# Designing a minibinder against a bacterial DDE-type transposase

A tryptophan on a β-strand is the landmark of this site, with aliphatic and charged side chains nearby. The target is a bacterial DDE-type integrase/transposase/recombinase, possibly just one domain of it, and the binder is a 66-residue helical miniprotein. All structures and outcomes here come from computer models, not experiments.

Target sequence: QNLLNQKFNPDKPNQVWSTDFTYISIGYKKYVYLCAILDLYSRKCIAWKLSHHMDAKLACDTLELALNKRKIEETLLFHSDQGSQFKARELRKIIDDNTIMHSFSKPGYPYE

Starting binder: MTREERERVAREVEEEYRENADSPRDRIMYGALGKLFEAFDIGYSPEEIREMYRELEDQADEVLAQ

Predicted structure:
Amino acid sequence: QNLLNQKFNPDKPNQVWSTDFTYISIGYKKYVYLCAILDLYSRKCIAWKLSHHMDAKLACDTLELALNKRKIEETLLFHSDQGSQFKARELRKIIDDNTIMHSFSKPGYPYE
Amino acid sequence: MTREERERVAREVEEEYRENADSPRDRIMYGALGKLFEAFDIGYSPEEIREMYRELEDQADEVLAQ
């Protein structure tokens, strides 16, 4: 059974957000990282941020940008992979302060 | 425009700009637009799209200045 797919078909905005990191090559062995947060109802990207570093600060800043743009009226499910930036204490504090449920994909199952 | 057509156009735009991207700034713009275009083509207003482009340009310039 695939309970994660069932959870990721919301019928209203601001019920499930998904986030991911992407890196962009800007030259030989040089990268910039993009963190983006999508609302899975509309498929809209709510917030994104660029950084030289793939770290917790980038994830936190991006989540705070998204929270500043949207009014959350019901419990929000925030879905990410299990990267260390998404397990950081700084991010957990933002999640707890905003009464968000943090959902993680399974290890070795990218894009879930 | 259908969802499928929007997604195809987004891929074609990304591929065209990727072939022409020479500078670090161009690479950031085209790489980020490729990722973000999936979201843009689904339901953004023209005003939202313009604001997102402007913000992306500002962030690309900022990160490259660091």

That tryptophan is target Trp48. Edits always refer to the binder, and each variant is built on the best design so far and compared with it.

## Helix 2 and its neighbours

The first variant is I28Y/Y44H. Binder Ile28 rests on target Ile26, Val32 and Leu50, while Tyr44, in the loop after helix 2, lies against target Lys44 and hydrogen-bonds to the Cys45 backbone. Predicted affinity decreases. His44 keeps that bond, but Tyr28 touches only target Ser25 and Ile26, and binder Arg6 comes near the like-charged target Arg43. Tyrosine may fit the aliphatic patch poorly, though either edit could be responsible.

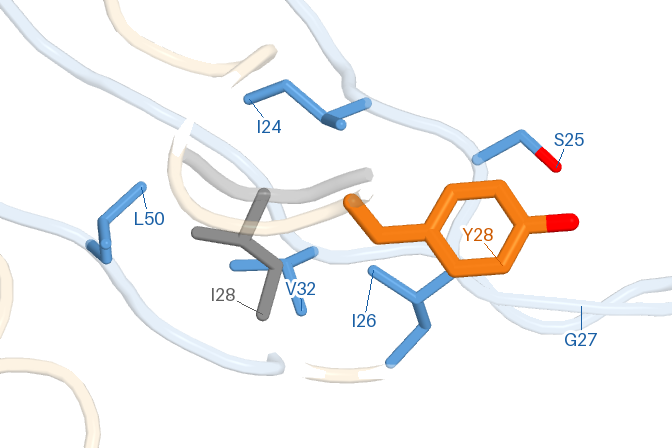
I28Y near target Ile26, Val32 and Leu50, with the old side chain gray, the new one orange and target residues blue. Each close-up shows one of several predicted models, with close polar atoms joined by dashes; the description keeps to bonds found in a majority of the models.

In K35R/F40G, the original Lys35 packs against target Leu34, and Phe40 has no lasting contact. This variant is predicted to bind more strongly, and both edits carry forward. Arg35 keeps Leu34 and adds hydrogen bonds to target Thr22 and the Tyr23 backbone, while Gly40 grazes target Leu38 and Arg43. Arginine's longer reach plausibly helps, but so might glycine's flexibility.

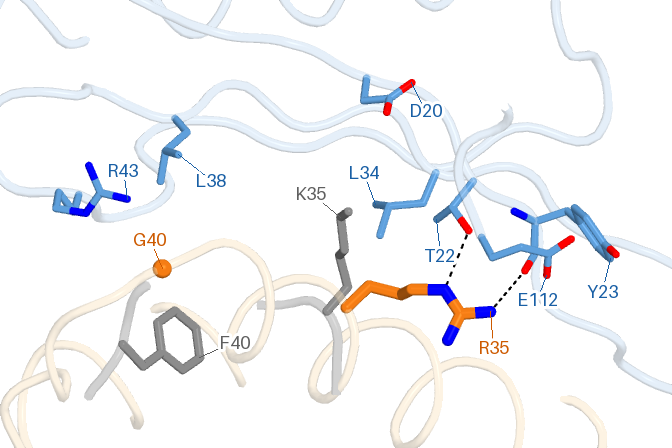
K35R/F40G with target Asp20, Thr22, Tyr23, Leu34, Leu38 and Arg43.

R27N/L36A shortens Arg27, which leans on target Ile26, and Leu36, which sits among target Leu34, Cys45 and Trp48. It performs worse in the model. Asn27 only skims target residues 24 to 26, Ala36 makes no stable contact, and binder Arg35 loses its bond to target Thr22. Less buried nonpolar surface is the likely cost.

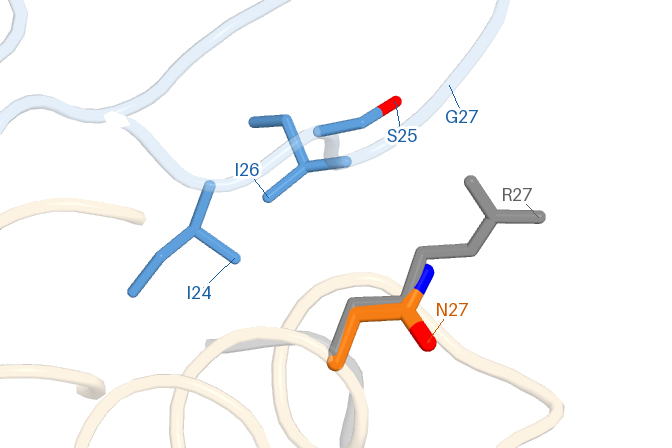
R27N beside target Ile24, Ser25 and Ile26.

A39L/E48D changes Ala39, which hardly reaches target Leu38 and Cys45, and helix 3's Glu48, which forms a salt bridge with target Lys44. Computed affinity increases, so both edits join K35R/F40G in the best design so far. Leu39 packs against target Asp20 and Cys45, and Asp48 keeps the bridge. Binder Arg35 trades its hydrogen bonds to target Thr22 and Tyr23 for a salt bridge with Asp20. Better filling and charge pairing could explain the gain, but neither edit is tested alone.

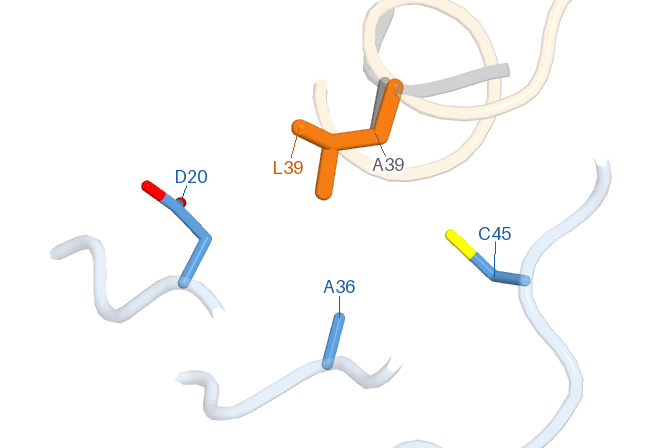
A39L with target Asp20, Ala36 and Cys45.

## The loop between helices 2 and 3

I42P/Y44M replaces Ile42, which rests on target Arg43, and Tyr44, the partner of target Lys44 and Cys45. Binding is predicted to be weaker. Pro42 has no persistent contact, and Met44 just brushes Cys45 without the backbone hydrogen bond. Proline's restricted backbone may reshape the loop, adding to the loss of the aromatic ring.

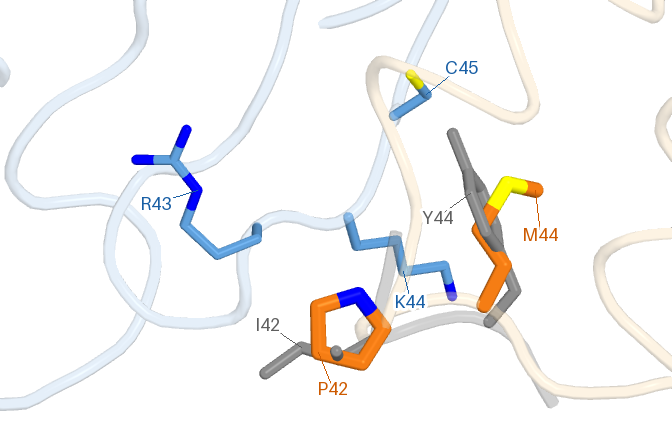
I42P/Y44M beside target Arg43, Lys44 and Cys45.

R8A/Y44M pairs the same Tyr44 replacement with an edit at helix 1's Arg8, which has no regular target contact. The model rates it worse. Ala8 also stays clear, while Met44 touches target Lys44 but loses Cys45 and its hydrogen bond. That points toward Y44M, although Arg8 could matter to the binder's fold.

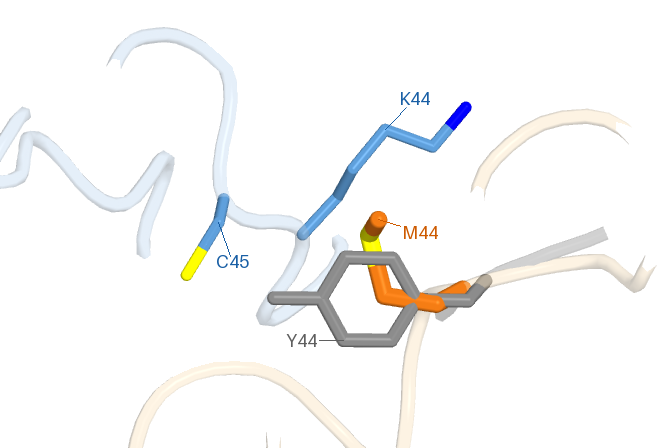
Y44M with target Lys44 and Cys45.

In G43A/L64M, both original residues are peripheral: Gly43 skims target Ser42, Arg43 and Lys44, and Leu64 grazes target Ile26. Predicted affinity falls. Ala43 brushes only Lys44, Met64 has no lasting contact, and binder Glu55's neighbour on helix 3, Glu51, gains a salt bridge to target Lys69. The contacts do not readily explain the result; perhaps the loop needs a conformation that favors glycine.

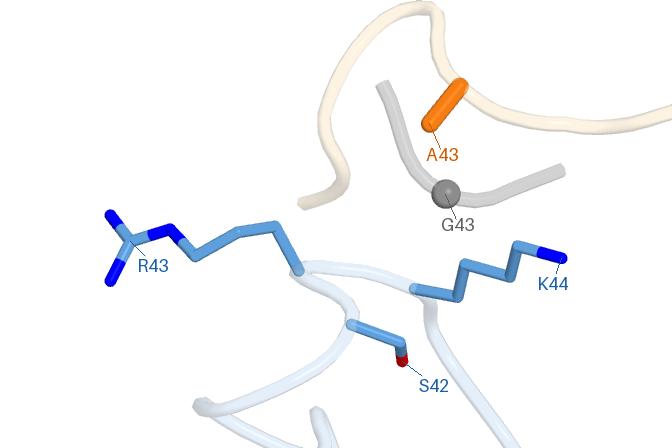
G43A near target Ser42, Arg43 and Lys44.

G43Y/Y44W puts large aromatics in place of the lightly touching Gly43 and of Tyr44, which lies on target Lys44 and Cys45. It is expected to bind less strongly. Tyr43 finds no stable partner, and binder Trp44 packs against target Cys45 and Trp48, giving up Lys44 and the backbone hydrogen bond. Extra bulk seems a poor substitute for the original loop geometry.

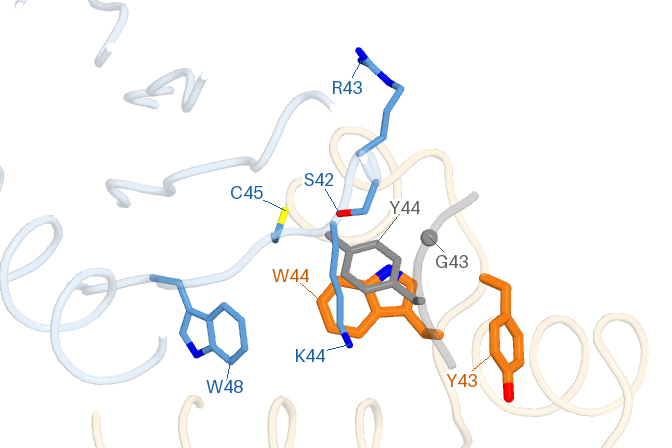
G43Y/Y44W with target Arg43, Lys44, Cys45 and Trp48.

## Helices 2 and 3 along the strands

E55Q/V63A alters helix 3. Glu55 packs against and hydrogen-bonds to target Trp48 and pairs with target Lys69, while Val63 contacts target Val32, Ser51 and His52. The variant performs far worse in the model. Gln55 keeps only the packing on Trp48, Ala63 only a backbone hydrogen bond to His52, and binder Arg35 swaps target Asp20 for its earlier partners. Losing both a charge pair and nonpolar packing probably accounts for the drop.

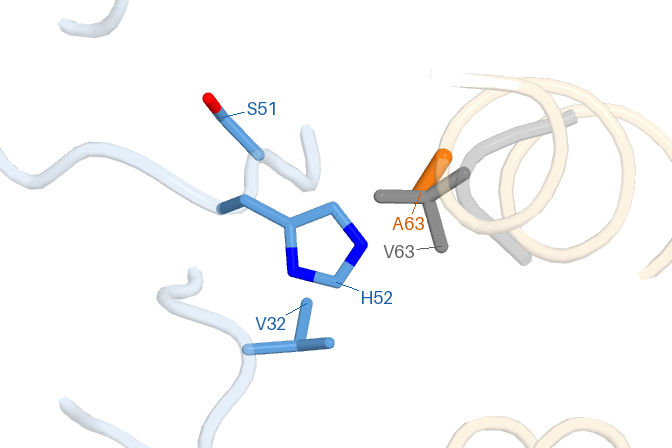
V63A with target Val32, Ser51 and His52.

A32L/L36Y enlarges Ala32, in light contact with target Ile24, Leu34 and Leu50, and Leu36, nestled against target Leu34, Cys45 and Trp48. Predicted affinity drops sharply. Leu32 packs against Ile24 and Leu34, but Tyr36 exchanges Trp48 for target Ala36, and binder Leu39 leaves target Asp20. The added volume may push helix 2 out of position.

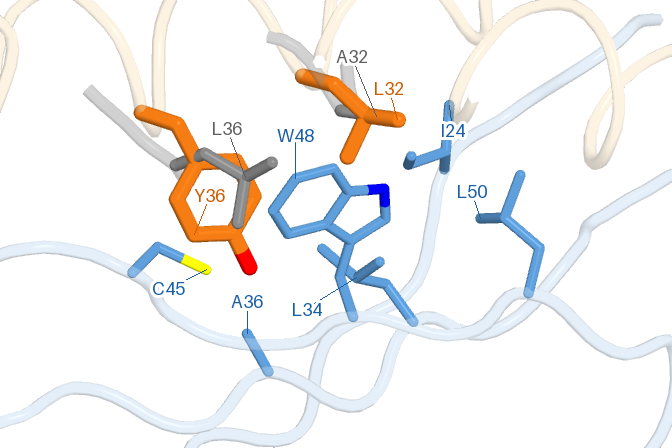
A32L/L36Y among target Ile24, Leu34, Ala36, Cys45 and Trp48.

Y44H/A60L edits Tyr44, on target Lys44 and Cys45, and Ala60, which just reaches target Leu50. Modelled binding is weaker. His44 preserves the tyrosine's contacts and Leu60 packs against Leu50, yet binder Arg35 and Leu39 both lose target Asp20, and Arg35 also leaves Leu34. A local gain may come at the price of shifting the binder elsewhere.

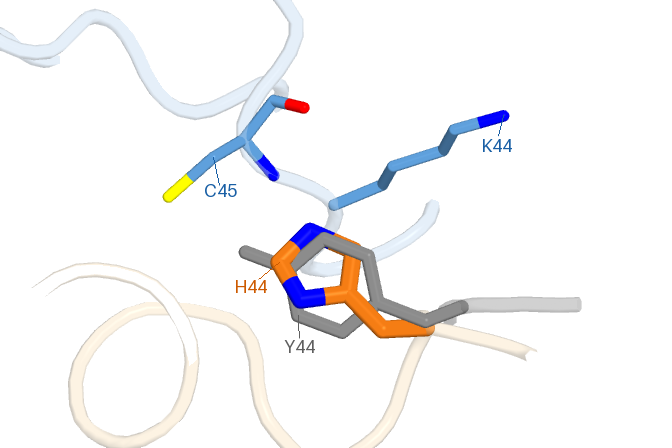
Y44H beside target Lys44 and Cys45.

Y44W/D48S changes two binder residues that meet target Lys44, Tyr44 by packing and Asp48 through a salt bridge as well. Its computed performance is far worse. Neither Trp44 nor Ser48 holds a contact, and the binder's ties to target Asp20 go too. Serine cannot supply the negative charge, so this end of the interface probably loses its anchoring.

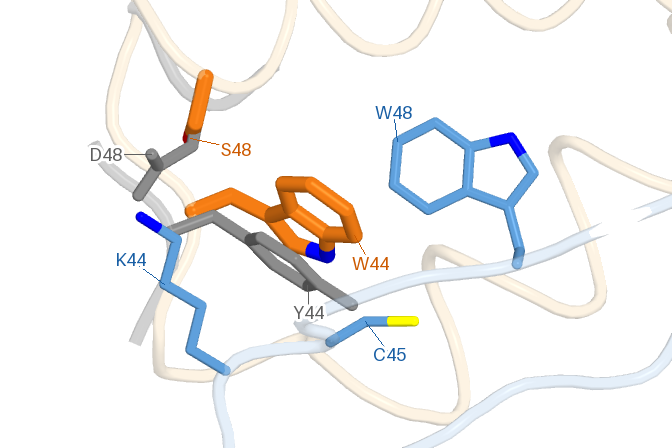
Y44W/D48S with target Lys44, Cys45 and Trp48.

L36M/Y44D replaces Leu36 and Tyr44, which both touch target Cys45. Predicted affinity decreases greatly. Met36 retains only target Trp48, Asp44 makes no lasting contact, and binder Leu39 loses Cys45, although binder Asp41 gains a backbone hydrogen bond to it. The nonpolar cover over the cysteine appears to come apart, and a negative charge at position 44 finds no salt bridge despite the nearby lysine.

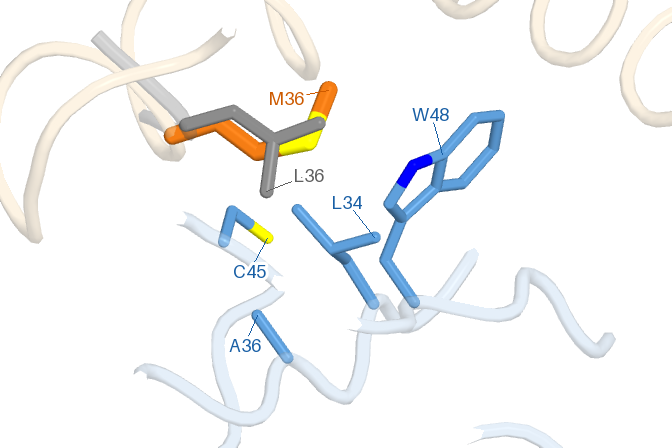
L36M with target Leu34, Ala36, Cys45 and Trp48.

L36Y/L56F introduces aromatics at Leu36, on target Leu34, Cys45 and Trp48, and at Leu56, on target Trp48 and Leu50. Binding is predicted to be much weaker. Tyr36 loses Leu34, Phe56 loses Leu50, and binder Arg35 and Leu39 slip off target Thr22 and Asp20, respectively. Rigid rings may fit around the tryptophan less well than branched leucines.

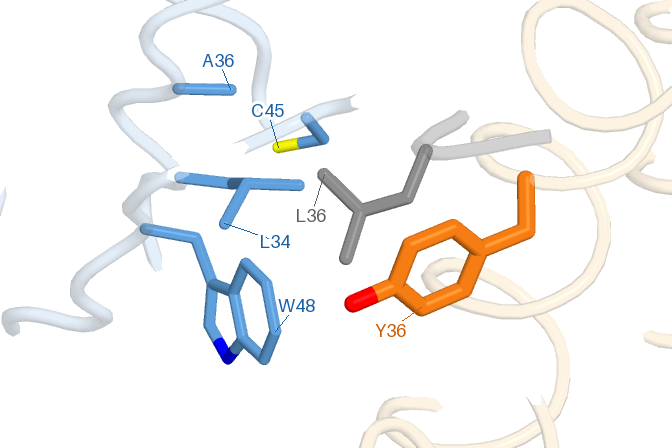
L36Y with target Leu34, Ala36, Cys45 and Trp48.

L56K/L64D places charges at Leu56, packed against target Trp48 and Leu50, and at Leu64, on the fringe of target Ile26. It fares far worse in the prediction. The model cannot place this binder reliably, so no new contacts can be described. Putting lysine against a nonpolar patch is a plausible cause, though Asp64 may contribute.

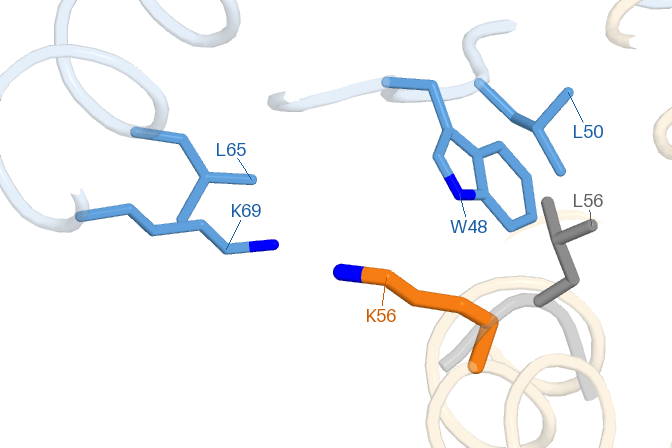
L56K near target Trp48, Leu50, Leu65 and Lys69.

A32D/R35W changes Ala32, facing target Ile24, Leu34 and Leu50, and Arg35, which bridges to target Asp20 and lies across Thr22 and Leu34. Computed affinity falls steeply. Asp32 has no stable contact, and Trp35 packs against target Thr22, Leu34 and Ala36 but cannot form the bridge. Binder Ile28 and Leu39 also lose contacts. A carboxylate facing aliphatic residues and a broken charge pair are both likely penalties.

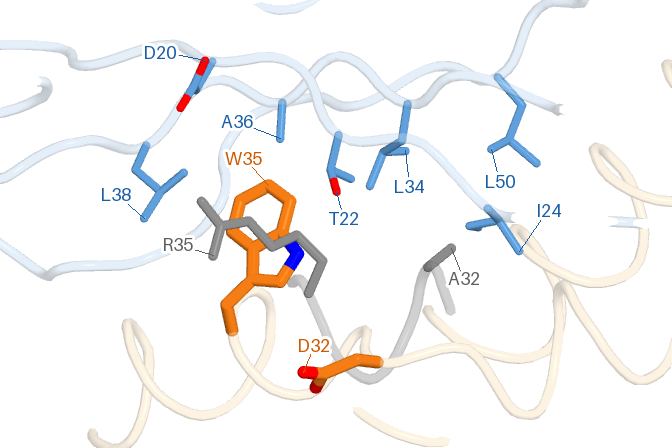
A32D/R35W with target Asp20, Thr22, Ile24, Leu34 and Leu50.

Y44I/Q59D replaces Tyr44, hydrogen-bonded to the target Cys45 backbone, and Gln59, which bonds to the backbones of target Trp48 and Leu50 and packs against Lys49 and Leu50. It is predicted to bind far less strongly. Ile44 has no persistent contact, while Asp59 gains a salt bridge to Lys49 and keeps Leu50 but loses the Trp48 bond. A glutamine amide both donates and accepts hydrogen bonds, so it probably suits the strand edge better than aspartate, though Y44I clouds the comparison.

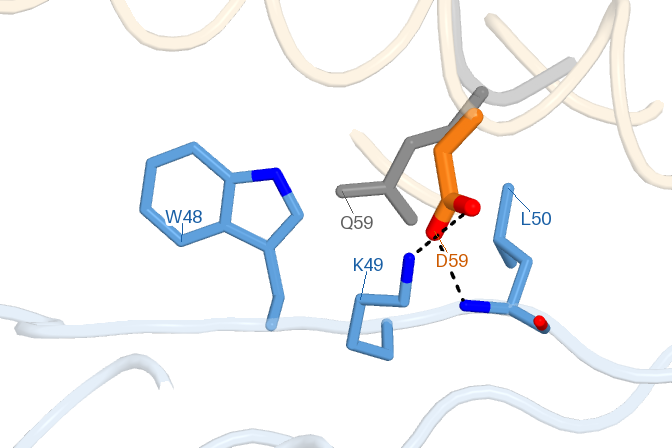
Q59D beside target Trp48, Lys49 and Leu50.

## What this target wants from a binder

The best design overall carries K35R/A39L/F40G/E48D. It is predicted to bind far better than the starting design, with a confidently modelled interface.

Final binder: MTREERERVAREVEEEYRENADSPRDRIMYGALGRLFELGDIGYSPEDIREMYRELEDQADEVLAQ

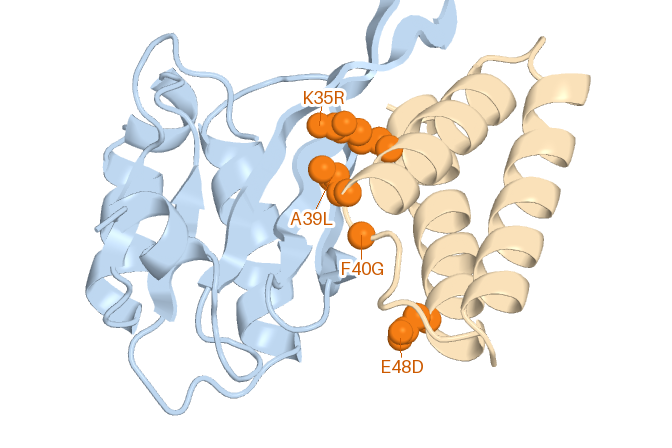
The whole final complex, with the target pale blue, the binder pale orange and side chains that differ from the start as orange spheres.

Because the edits come in pairs, the preference at any one position is an inference. The predictions favor a nonpolar centre of moderately sized side chains: binder Leu36, Met52 and Leu56 around target Trp48, Leu39 over target Cys45, and Ile28 and Val63 near target Val32. A small Ala32 suits the space by target Ile24 and Leu34.

Around that centre, they favor matched charges, with binder Arg35 meeting target Asp20, Asp41 meeting Arg43, Asp48 meeting Lys44, and Glu55 meeting Lys69. Binder Tyr44 and Gln59 supply hydrogen bonds to the target backbone, and every variant replacing either ranks lower. The favored loop also has Gly40, Ile42 and Gly43.

The predictions argue against aromatics at binder positions 28, 36 and 56, charges at 32 or 56, trimming Leu36 or Val63 to alanine, and neutralizing the charged partners. A new contact is no sure sign of progress, since several variants gain one while losing others across the interface.